Researcher: An aspartate in a short acidic loop stands out at this site on the target, an SH3 domain-containing protein from Ascaridoidea. The binder is an antibody Fv, with its heavy chain (HC) and light chain (LC) each numbered sequentially.

The target sequence is MMTSSENNTSNAEHEIRNDDKTKQICRVLYDFNANADDEITIKAGDCVIIEGRINDDWLYGYTISDKSKTGRFPTTYVTQ

The starting design is VH: EVQLVESGGGLVQPGGSLRLSCAASGFTLRNQFIHWVRQSPGKGLEWVARINPKKGITRYADSVKGRFTISADTSKNTAYLQMNSLRAEDTAIYYCSRPLNPEIKGLYYWGQGTLVTVSS VL: DIQMTQSPILLSASVGDRVTITCRASQDIIKVLAWYQQRTNGSPRLLIYSASNLISGVPSRFSGSRSGTDFTLTISSLQPEDEADYYCQQNVLGPYTFGAGTKVEIK

The predicted pose of the binder on its target:
């Protein structure tokens, strides 16, 4: 595997953009099943990365288990 | 081949009603979110309604709430927009549309549209 | 409702020009913005989703970017077939509102 050299190159210089350093990782407290195409399903015990806050009721982000699944979920369903 | 075909447009008087159809082929309608979007010279594109056919959950633009009803008949693979209490400002080409998949936040498949004219 | 303010309303340019269309959201929509092209007598065509992701089959001269609540569609070298109306749409929270559109004309 070429991973020794490529792993080092894939990590180090992808600088932690200070601009991105504040993305919050939250644990999911309760299951939420998506009902709309702007929502995502999240499961209790999983983690989400918060990309932003839409309003007091909704956060936007993606699950750590599948970063391609992005959308909104209830603010109170995750611990911050 | 995914296709959406709108029908049911026409001329109607203010206060009247029309039902639009969106016939789907090439996919199972029950498994997809279906949207109605309308287009008029004065307002351009305007999102109107969405249905989750599997769960029967709907959402509407404020301008049409209480007057329009989106529905689906999964046995006919067809979505509908029932339009009541029509007004001149409802005059538009009405499109049905759906996303490509859940990851892509946008409307990918579009029908050709059907014209609704509300005039005395 | 989230308002999407699009400018300019009309843009006249020559083949080969770099064209830029802007769209501003009235509140934070993160990156959840789509761009559409609509040619005369055609249905809308999705070009870009999530501010900058190009739909497969869309020419690479199209690109999108975001700065806060300001979003930009760029055509790096305008082609005759790019003459059309262009719309932005936010998809973060329903109602999923569109901008008023930009007509791009070839001189």
């Amino acid at each position: 595997m070429m991973t020794s050299s490529e792993n080092n190159t894939s990590n180090a210089e992808h600088e932690i953009r200070n601009d991105d350093k504040t993305k919050q990782i939250c644990r999911v407290l309760y299951d939420f099943n998506a009902n709309a195409d702007d929502e995502i399903t999240i499961k209790a015990g999983d983690c989400v990365i918060i990309e932003g806050r839409i309003n007091d009721d909704w956060l936007y982000g993606y699950t750590i288990s599948d970063k391609s699944k992005t959308g909104r979920f209830p603010t109170t369903y995750v611990t911050q | 081949e995914v296709q959406l075909v709108e029908s049911g447009g026409g001329l109607v008087q203010p206060g009247g009603s029309l039902r639009l159809s969106c016939a789907a082929s090439g996919f199972t309608l029950r498994n997809q979110f279906i949207h109605w979007v309308r287009q008029s010279p004065g307002k351009g594109l305007e999102w109107v309604a969405r249905i989750n056919p599997k769960k029967g959950i709907t959402r509407y633009a404020d301008s049409v709430k209480g007057r329009f009803t989106i529905s689906a008949d999964t046995s006919k693979n067809t979505a509908y927009l029932q339009m009541n209490s029509l007004r001149a400002e409802d005059t538009a080409i009405y499109y049905c549309s759906r996303p490509l998949n859940p990851e892509i936040k946008g409307l990918y498949y579009w029908g050709q549209g059907t014209l609704v004219t509300v005039s005395s | 409702d989230i308002q999407m303010t699009q400018s300019p309303i009309l843009l006249s340019a020559s083949v080969g020009d770099r064209v830029t269309i802007t769209c501003r959201a009235s509140q934070d929509i993160i990156k959840v913005l789509a761009w559409y092209q609509q040619r005369t007598n055609g249905s809308p065509r999705l070009l870009i989703y999530s501010a900058s992701n190009l739909i497969s089959g869309v020419p690479s001269r199209f690109s999108g970017s975001r700065s806060g609540t300001d979003f930009t569609l760029t055509i790096s070298s305008l082609q005759p077939e790019d003459e059309a109306d262009y719309y932005c749409q936010q998809n973060v929270l329903g109602p999923y509102t569109f901008g008023a559109g930009t007509k791009v004309e070839i001189k």

How do they meet?

Modeller: That aspartate is target Asp37. It forms a hydrogen bond with HC His35 and a salt bridge with HC Arg50, while its neighbour Asp38 bonds to LC Gly94 and Tyr96. The LC also covers target strands bearing Glu51, Ile54 and Tyr60. Nothing here is measured: the structures are computed, and each effect is judged by a prediction model's score for the interface.

Researcher: What does HC Lys105Pro, in CDR-H3, do to the starting design?

Modeller: It is predicted to be severely damaging. Lys105 donates hydrogen bonds to the backbone of target Asp37 and Thr70. Proline has no donor and restricts the loop's shape, either of which could matter. The variant has no reliable pose from which to read new contacts, and the starting design remains the incumbent.

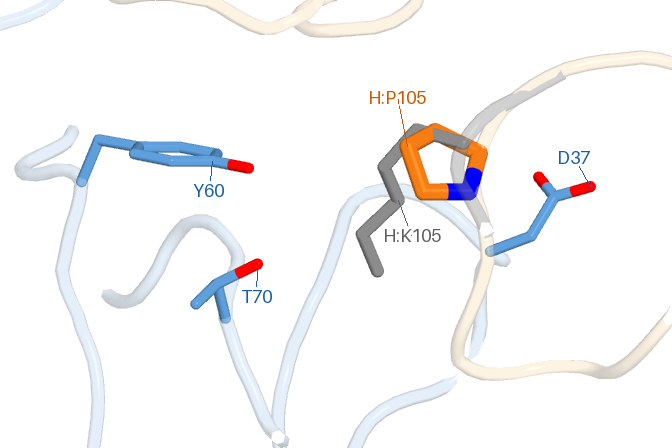
HC Lys105Pro overlaid on the earlier pose near target Asp37, Tyr60 and Thr70, with the old side chain gray, the new one orange and target residues blue. Only one of the repeated predictions is pictured each time, with dashes for its possible hydrogen bonds; the text counts only contacts that most of the models share.

Researcher: How does LC Leu93Ile, in CDR-L3, fare?

Modeller: This variant is a better predicted binder and becomes the incumbent. Both side chains rest against target Ile54 and Arg72, so the contacts do not explain the gain. Isoleucine branches closer to the backbone, which may suit the surface or steady the loop.

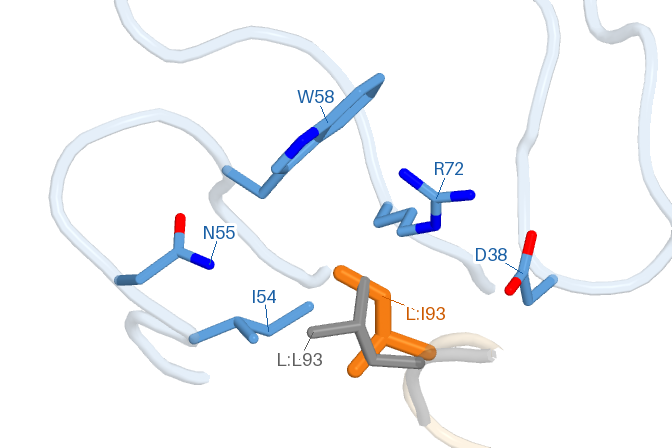
LC Leu93Ile beside target Ile54, Trp58 and Arg72.

Researcher: With Ile93 in place, what about HC Pro99Arg in CDR-H3?

Modeller: The edit is predicted to be advantageous, and it is carried forward too. Proline only grazes target Asp37, whereas arginine lies against it, forms a salt bridge and bonds to its backbone. HC Arg50 gives up its own bridge to Asp37, and HC Lys105 its bond to that backbone. Meanwhile HC Glu103 trades contact with target Ser68 for a bond to the Thr70 backbone, and LC Ile93 reaches target Trp58. The likeliest benefit is a positive charge well placed against the acidic loop.

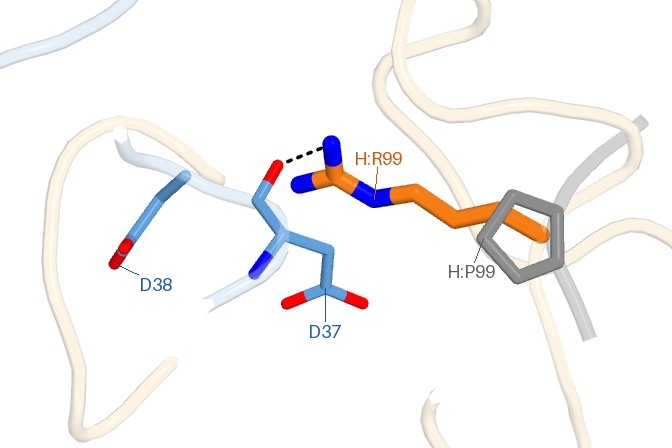
HC Pro99Arg beside target Asp37 and Asp38.

Researcher: And HC Arg99Ser at that same position?

Modeller: Serine is inferior by the score. Short and neutral, it keeps no lasting contact with the target. HC Arg50 and Lys105 return to target Asp37 and LC Tyr96 adds a bond there, while HC Glu103 lets go of target Thr70. The substitute bonds apparently cannot make up for the arginine, which stays.

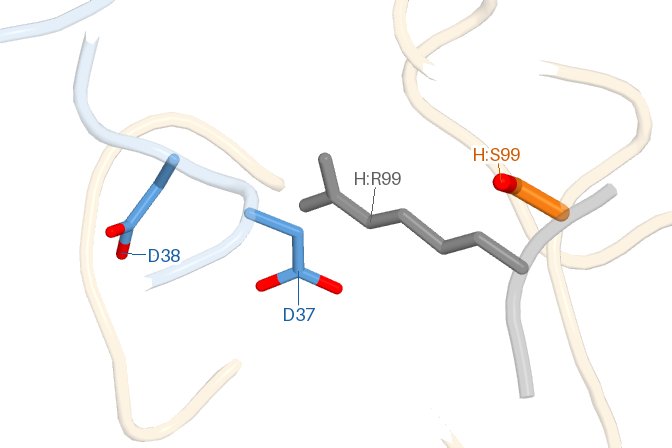
HC Arg99Ser with target Asp37 and Asp38.

Researcher: What happens with LC Ile30Lys, in CDR-L1?

Modeller: It is expected to hurt badly. Ile30 sits against target Glu51, Gly52 and Tyr60. A lysine might seem a natural partner for the glutamate, but the model cannot place this variant with confidence. I infer that the spot needs compact nonpolar packing, which a flexible, charged side chain supplies poorly.

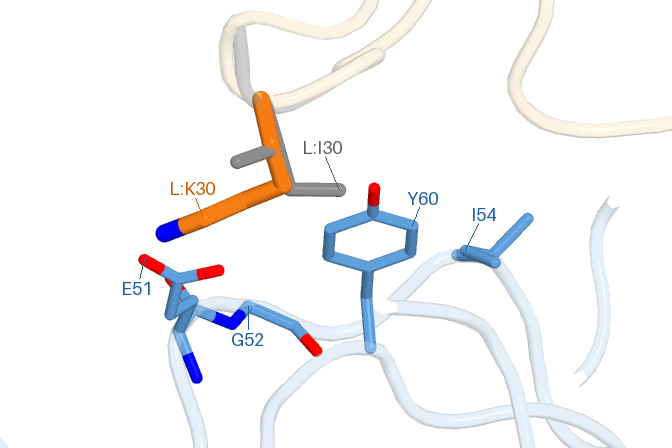
LC Ile30Lys overlaid on the earlier pose near target Glu51, Gly52 and Tyr60.

Researcher: How about LC Asp28Thr, in the same loop?

Modeller: That is predicted to be tolerated, with no real change. Aspartate brushes target Arg53, while threonine settles against target Ile54. Exchanging a marginal contact for a small packing one seems to count for little, so the incumbent keeps Asp28.

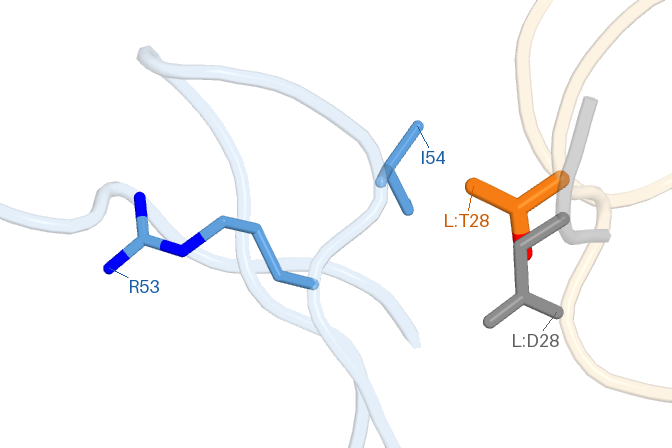
LC Asp28Thr near target Arg53 and Ile54.

Researcher: What does HC Phe33Trp do in CDR-H1?

Modeller: It gives a poorer predicted binder. Phenylalanine lies across target Asn35, Ala36 and Asp37, and tryptophan keeps only Ala36 and Asp37. HC Asn52 loses its bond to the target Asn35 backbone, and the salt bridge to Asp37 passes from HC Arg99 to Arg50. HC Arg59 also comes close to target Arg72, a like charge. The wider ring probably nudges the target loop away from its neighbouring partners.

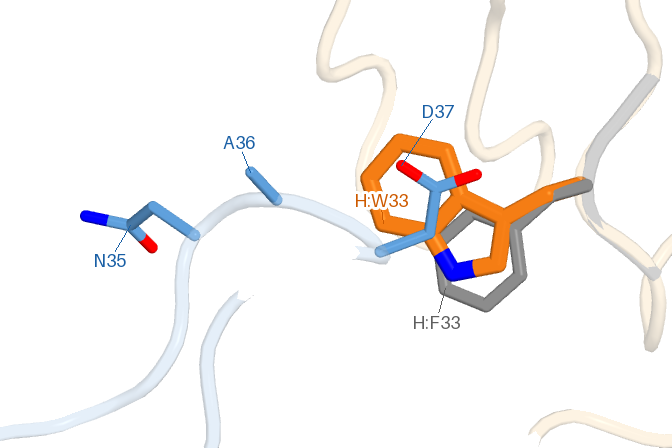
HC Phe33Trp against target Asn35, Ala36 and Asp37.

Researcher: And HC Arg50Ser, in CDR-H2?

Modeller: By the score it is level with the incumbent, which is retained. Arg50 now only leans on target Ala36, and serine makes no consistent contact, though HC His35 gains packing against target Asp37. With HC Arg99 supplying the salt bridge, this other arginine appears dispensable.

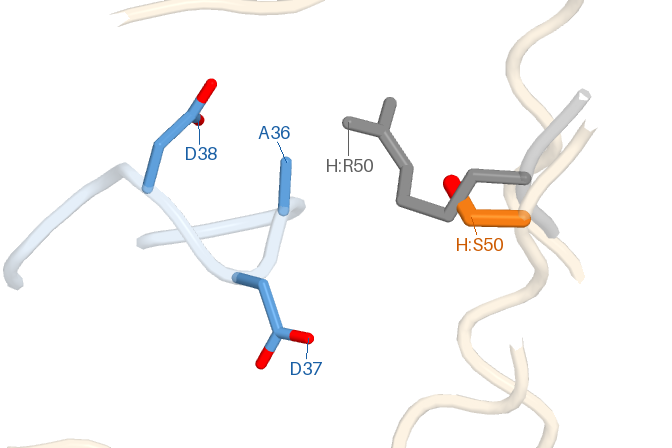
HC Arg50Ser near target Ala36, Asp37 and Asp38.

Researcher: What comes of HC Lys55Ile, further along CDR-H2?

Modeller: It is expected neither to help nor to hurt. Lysine hydrogen-bonds to target Asn35, and isoleucine makes nonpolar contact with the same residue. Either way of meeting it seems adequate, and the edit is not adopted.

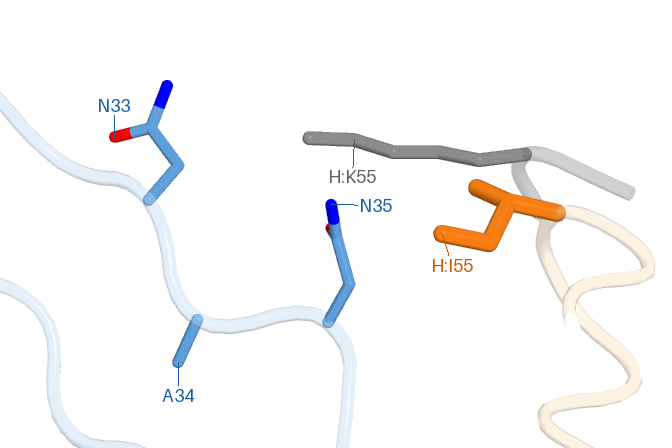
HC Lys55Ile beside target Asn33, Ala34 and Asn35.

Researcher: How does HC Lys105Pro behave on the present incumbent?

Modeller: It is predicted to be damaging, though less so than on the starting design. Here Lys105 bonds only to the target Thr70 backbone. Proline holds no contact, HC Glu103 loses its Thr70 bond as well, and HC Arg50 regains its bridge to target Asp37. Perhaps the loss is milder because HC Arg99 now holds the Asp37 backbone, but the two designs also differ at LC position 93. Lys105 stays.

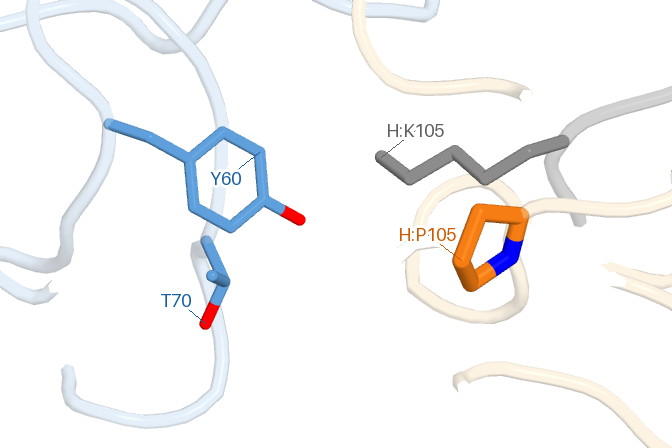
HC Lys105Pro near target Tyr60 and Thr70.

Researcher: What about HC Phe33Tyr?

Modeller: Tyrosine is predicted to be tolerated, without displacing the incumbent. It covers target Asn35, Ala36 and Asp37 just as phenylalanine does. Taken with the tryptophan variant, this suggests that a single six-membered ring fits here, with or without a hydroxyl.

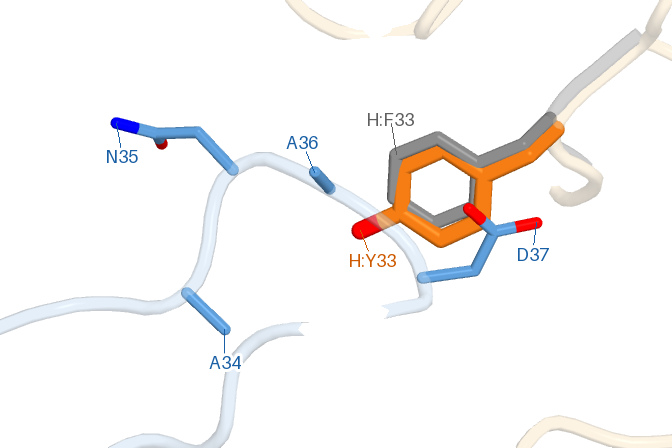
HC Phe33Tyr against target Asn35, Ala36 and Asp37.

Researcher: And LC Val32Phe, in CDR-L1?

Modeller: That variant is a far poorer predicted binder. Valine nestles against target Tyr60, and with phenylalanine no dependable pose emerges. Two aromatic rings can stack when there is room, but LC Ile30 and Val92 also press on this tyrosine, so crowding is a plausible cause.

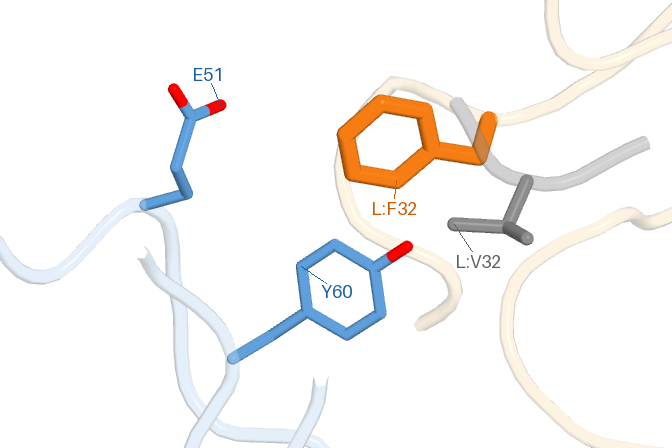
LC Val32Phe near target Glu51 and Tyr60.

Researcher: How does HC Arg99Lys compare?

Modeller: The score rates it about equal, so arginine remains. Lysine reproduces the packing, backbone bond and salt bridge at target Asp37, and HC Arg50 bridges to that residue as well. This points to positive charge on a long side chain as the useful feature, more than arginine's particular head group.

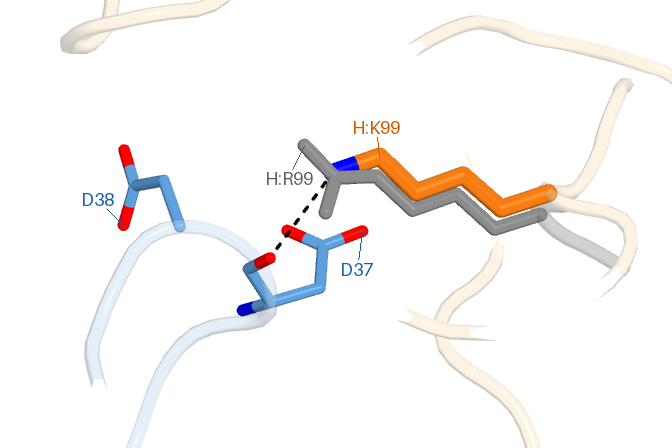
HC Arg99Lys beside target Asp37 and Asp38.

Researcher: What is the effect of HC Arg99Tyr?

Modeller: It is markedly inferior by the score. Tyrosine still lies against target Asp37, but without the salt bridge or backbone bond, and HC Glu103 loses target Lys69 and Thr70. New links from HC Lys105 to the Asp37 backbone and from LC Lys31 to target Glu51 do not compensate. Since serine costs less, a rigid, bulky ring probably adds a penalty beyond the missing charge.

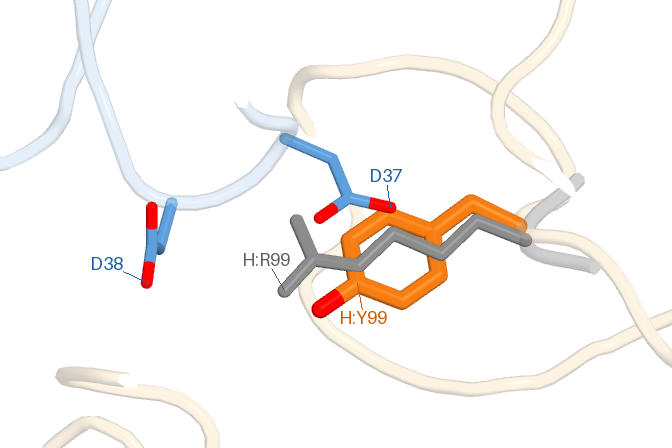
HC Arg99Tyr with target Asp37 and Asp38.

Researcher: What about HC Asn52Lys, in CDR-H2?

Modeller: This edit is expected to hurt. Asparagine hydrogen-bonds to the backbone of target Asn35, whereas lysine finds no stable partner. HC Arg50 and LC Tyr96 gain bonds to target Asp37, yet the variant still falls behind. The short amide seems to have the reach this backbone requires, and extra positive charge near the acidic loop is no substitute.

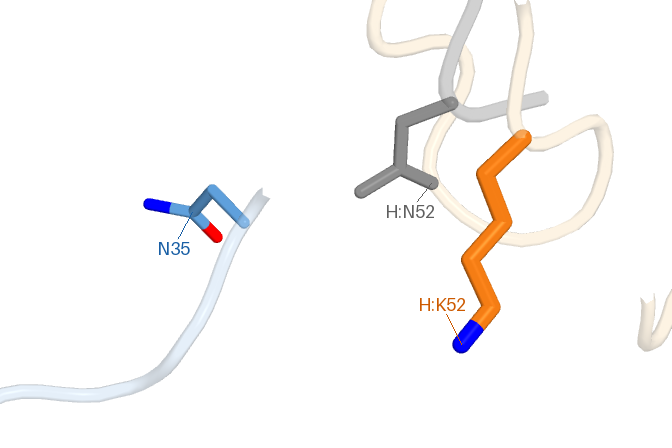
HC Asn52Lys near target Asn35.

Researcher: And HC Arg99Ile?

Modeller: Isoleucine makes a poorer predicted binder. It scarcely reaches target Asp37 and can offer neither the salt bridge nor the side-chain hydrogen bond. HC Glu103 also shifts from target Lys69 and Thr70 to Ser68. Like serine and tyrosine, it supports the inference that this position needs a positive charge.

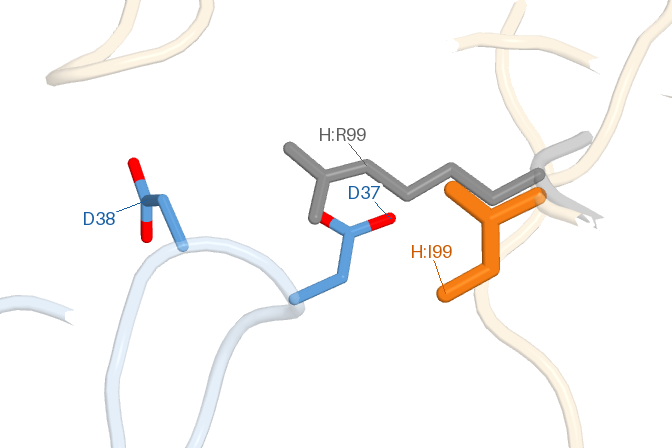
HC Arg99Ile near target Asp37 and Asp38.

Researcher: Which design comes out best overall?

Modeller: The one carrying LC Leu93Ile and HC Pro99Arg. It is a far better predicted binder than the start, and its interface is modelled with confidence.

Its sequence is VH: EVQLVESGGGLVQPGGSLRLSCAASGFTLRNQFIHWVRQSPGKGLEWVARINPKKGITRYADSVKGRFTISADTSKNTAYLQMNSLRAEDTAIYYCSRRLNPEIKGLYYWGQGTLVTVSS VL: DIQMTQSPILLSASVGDRVTITCRASQDIIKVLAWYQQRTNGSPRLLIYSASNLISGVPSRFSGSRSGTDFTLTISSLQPEDEADYYCQQNVIGPYTFGAGTKVEIK

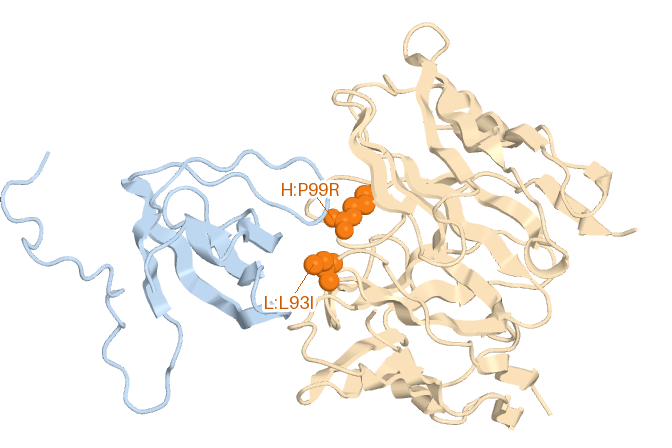
The whole final complex, with the target pale blue, the binder pale orange and the side chains that differ from the start as orange spheres.

Researcher: So what does this target want from a binder?

Modeller: At the acidic loop, the predictions favor arginine or lysine at HC 99, meeting both the carboxylate and the backbone of target Asp37. Around it they favor phenylalanine or tyrosine at HC 33, asparagine at HC 52 for the target Asn35 backbone, and lysine over proline at HC 105 for the target Thr70 backbone. HC His35 and LC Gly94 and Tyr96 also bond to the acidic loop, but no variant tests them.

On the strands, the predictions favor compact, branched, nonpolar side chains: LC Ile30 and Val32 against target Tyr60, and LC Ile93 against target Ile54, Trp58 and Arg72. HC 50, HC 55 and LC 28 look more permissive, each on the evidence of a single edit.

They disfavor a neutral residue at HC 99, larger side chains such as tryptophan at HC 33 or phenylalanine at LC 32, and lysine at LC 30 or HC 52. Positive charge appears to pay where it reaches a partner without displacing useful packing or a backbone hydrogen bond.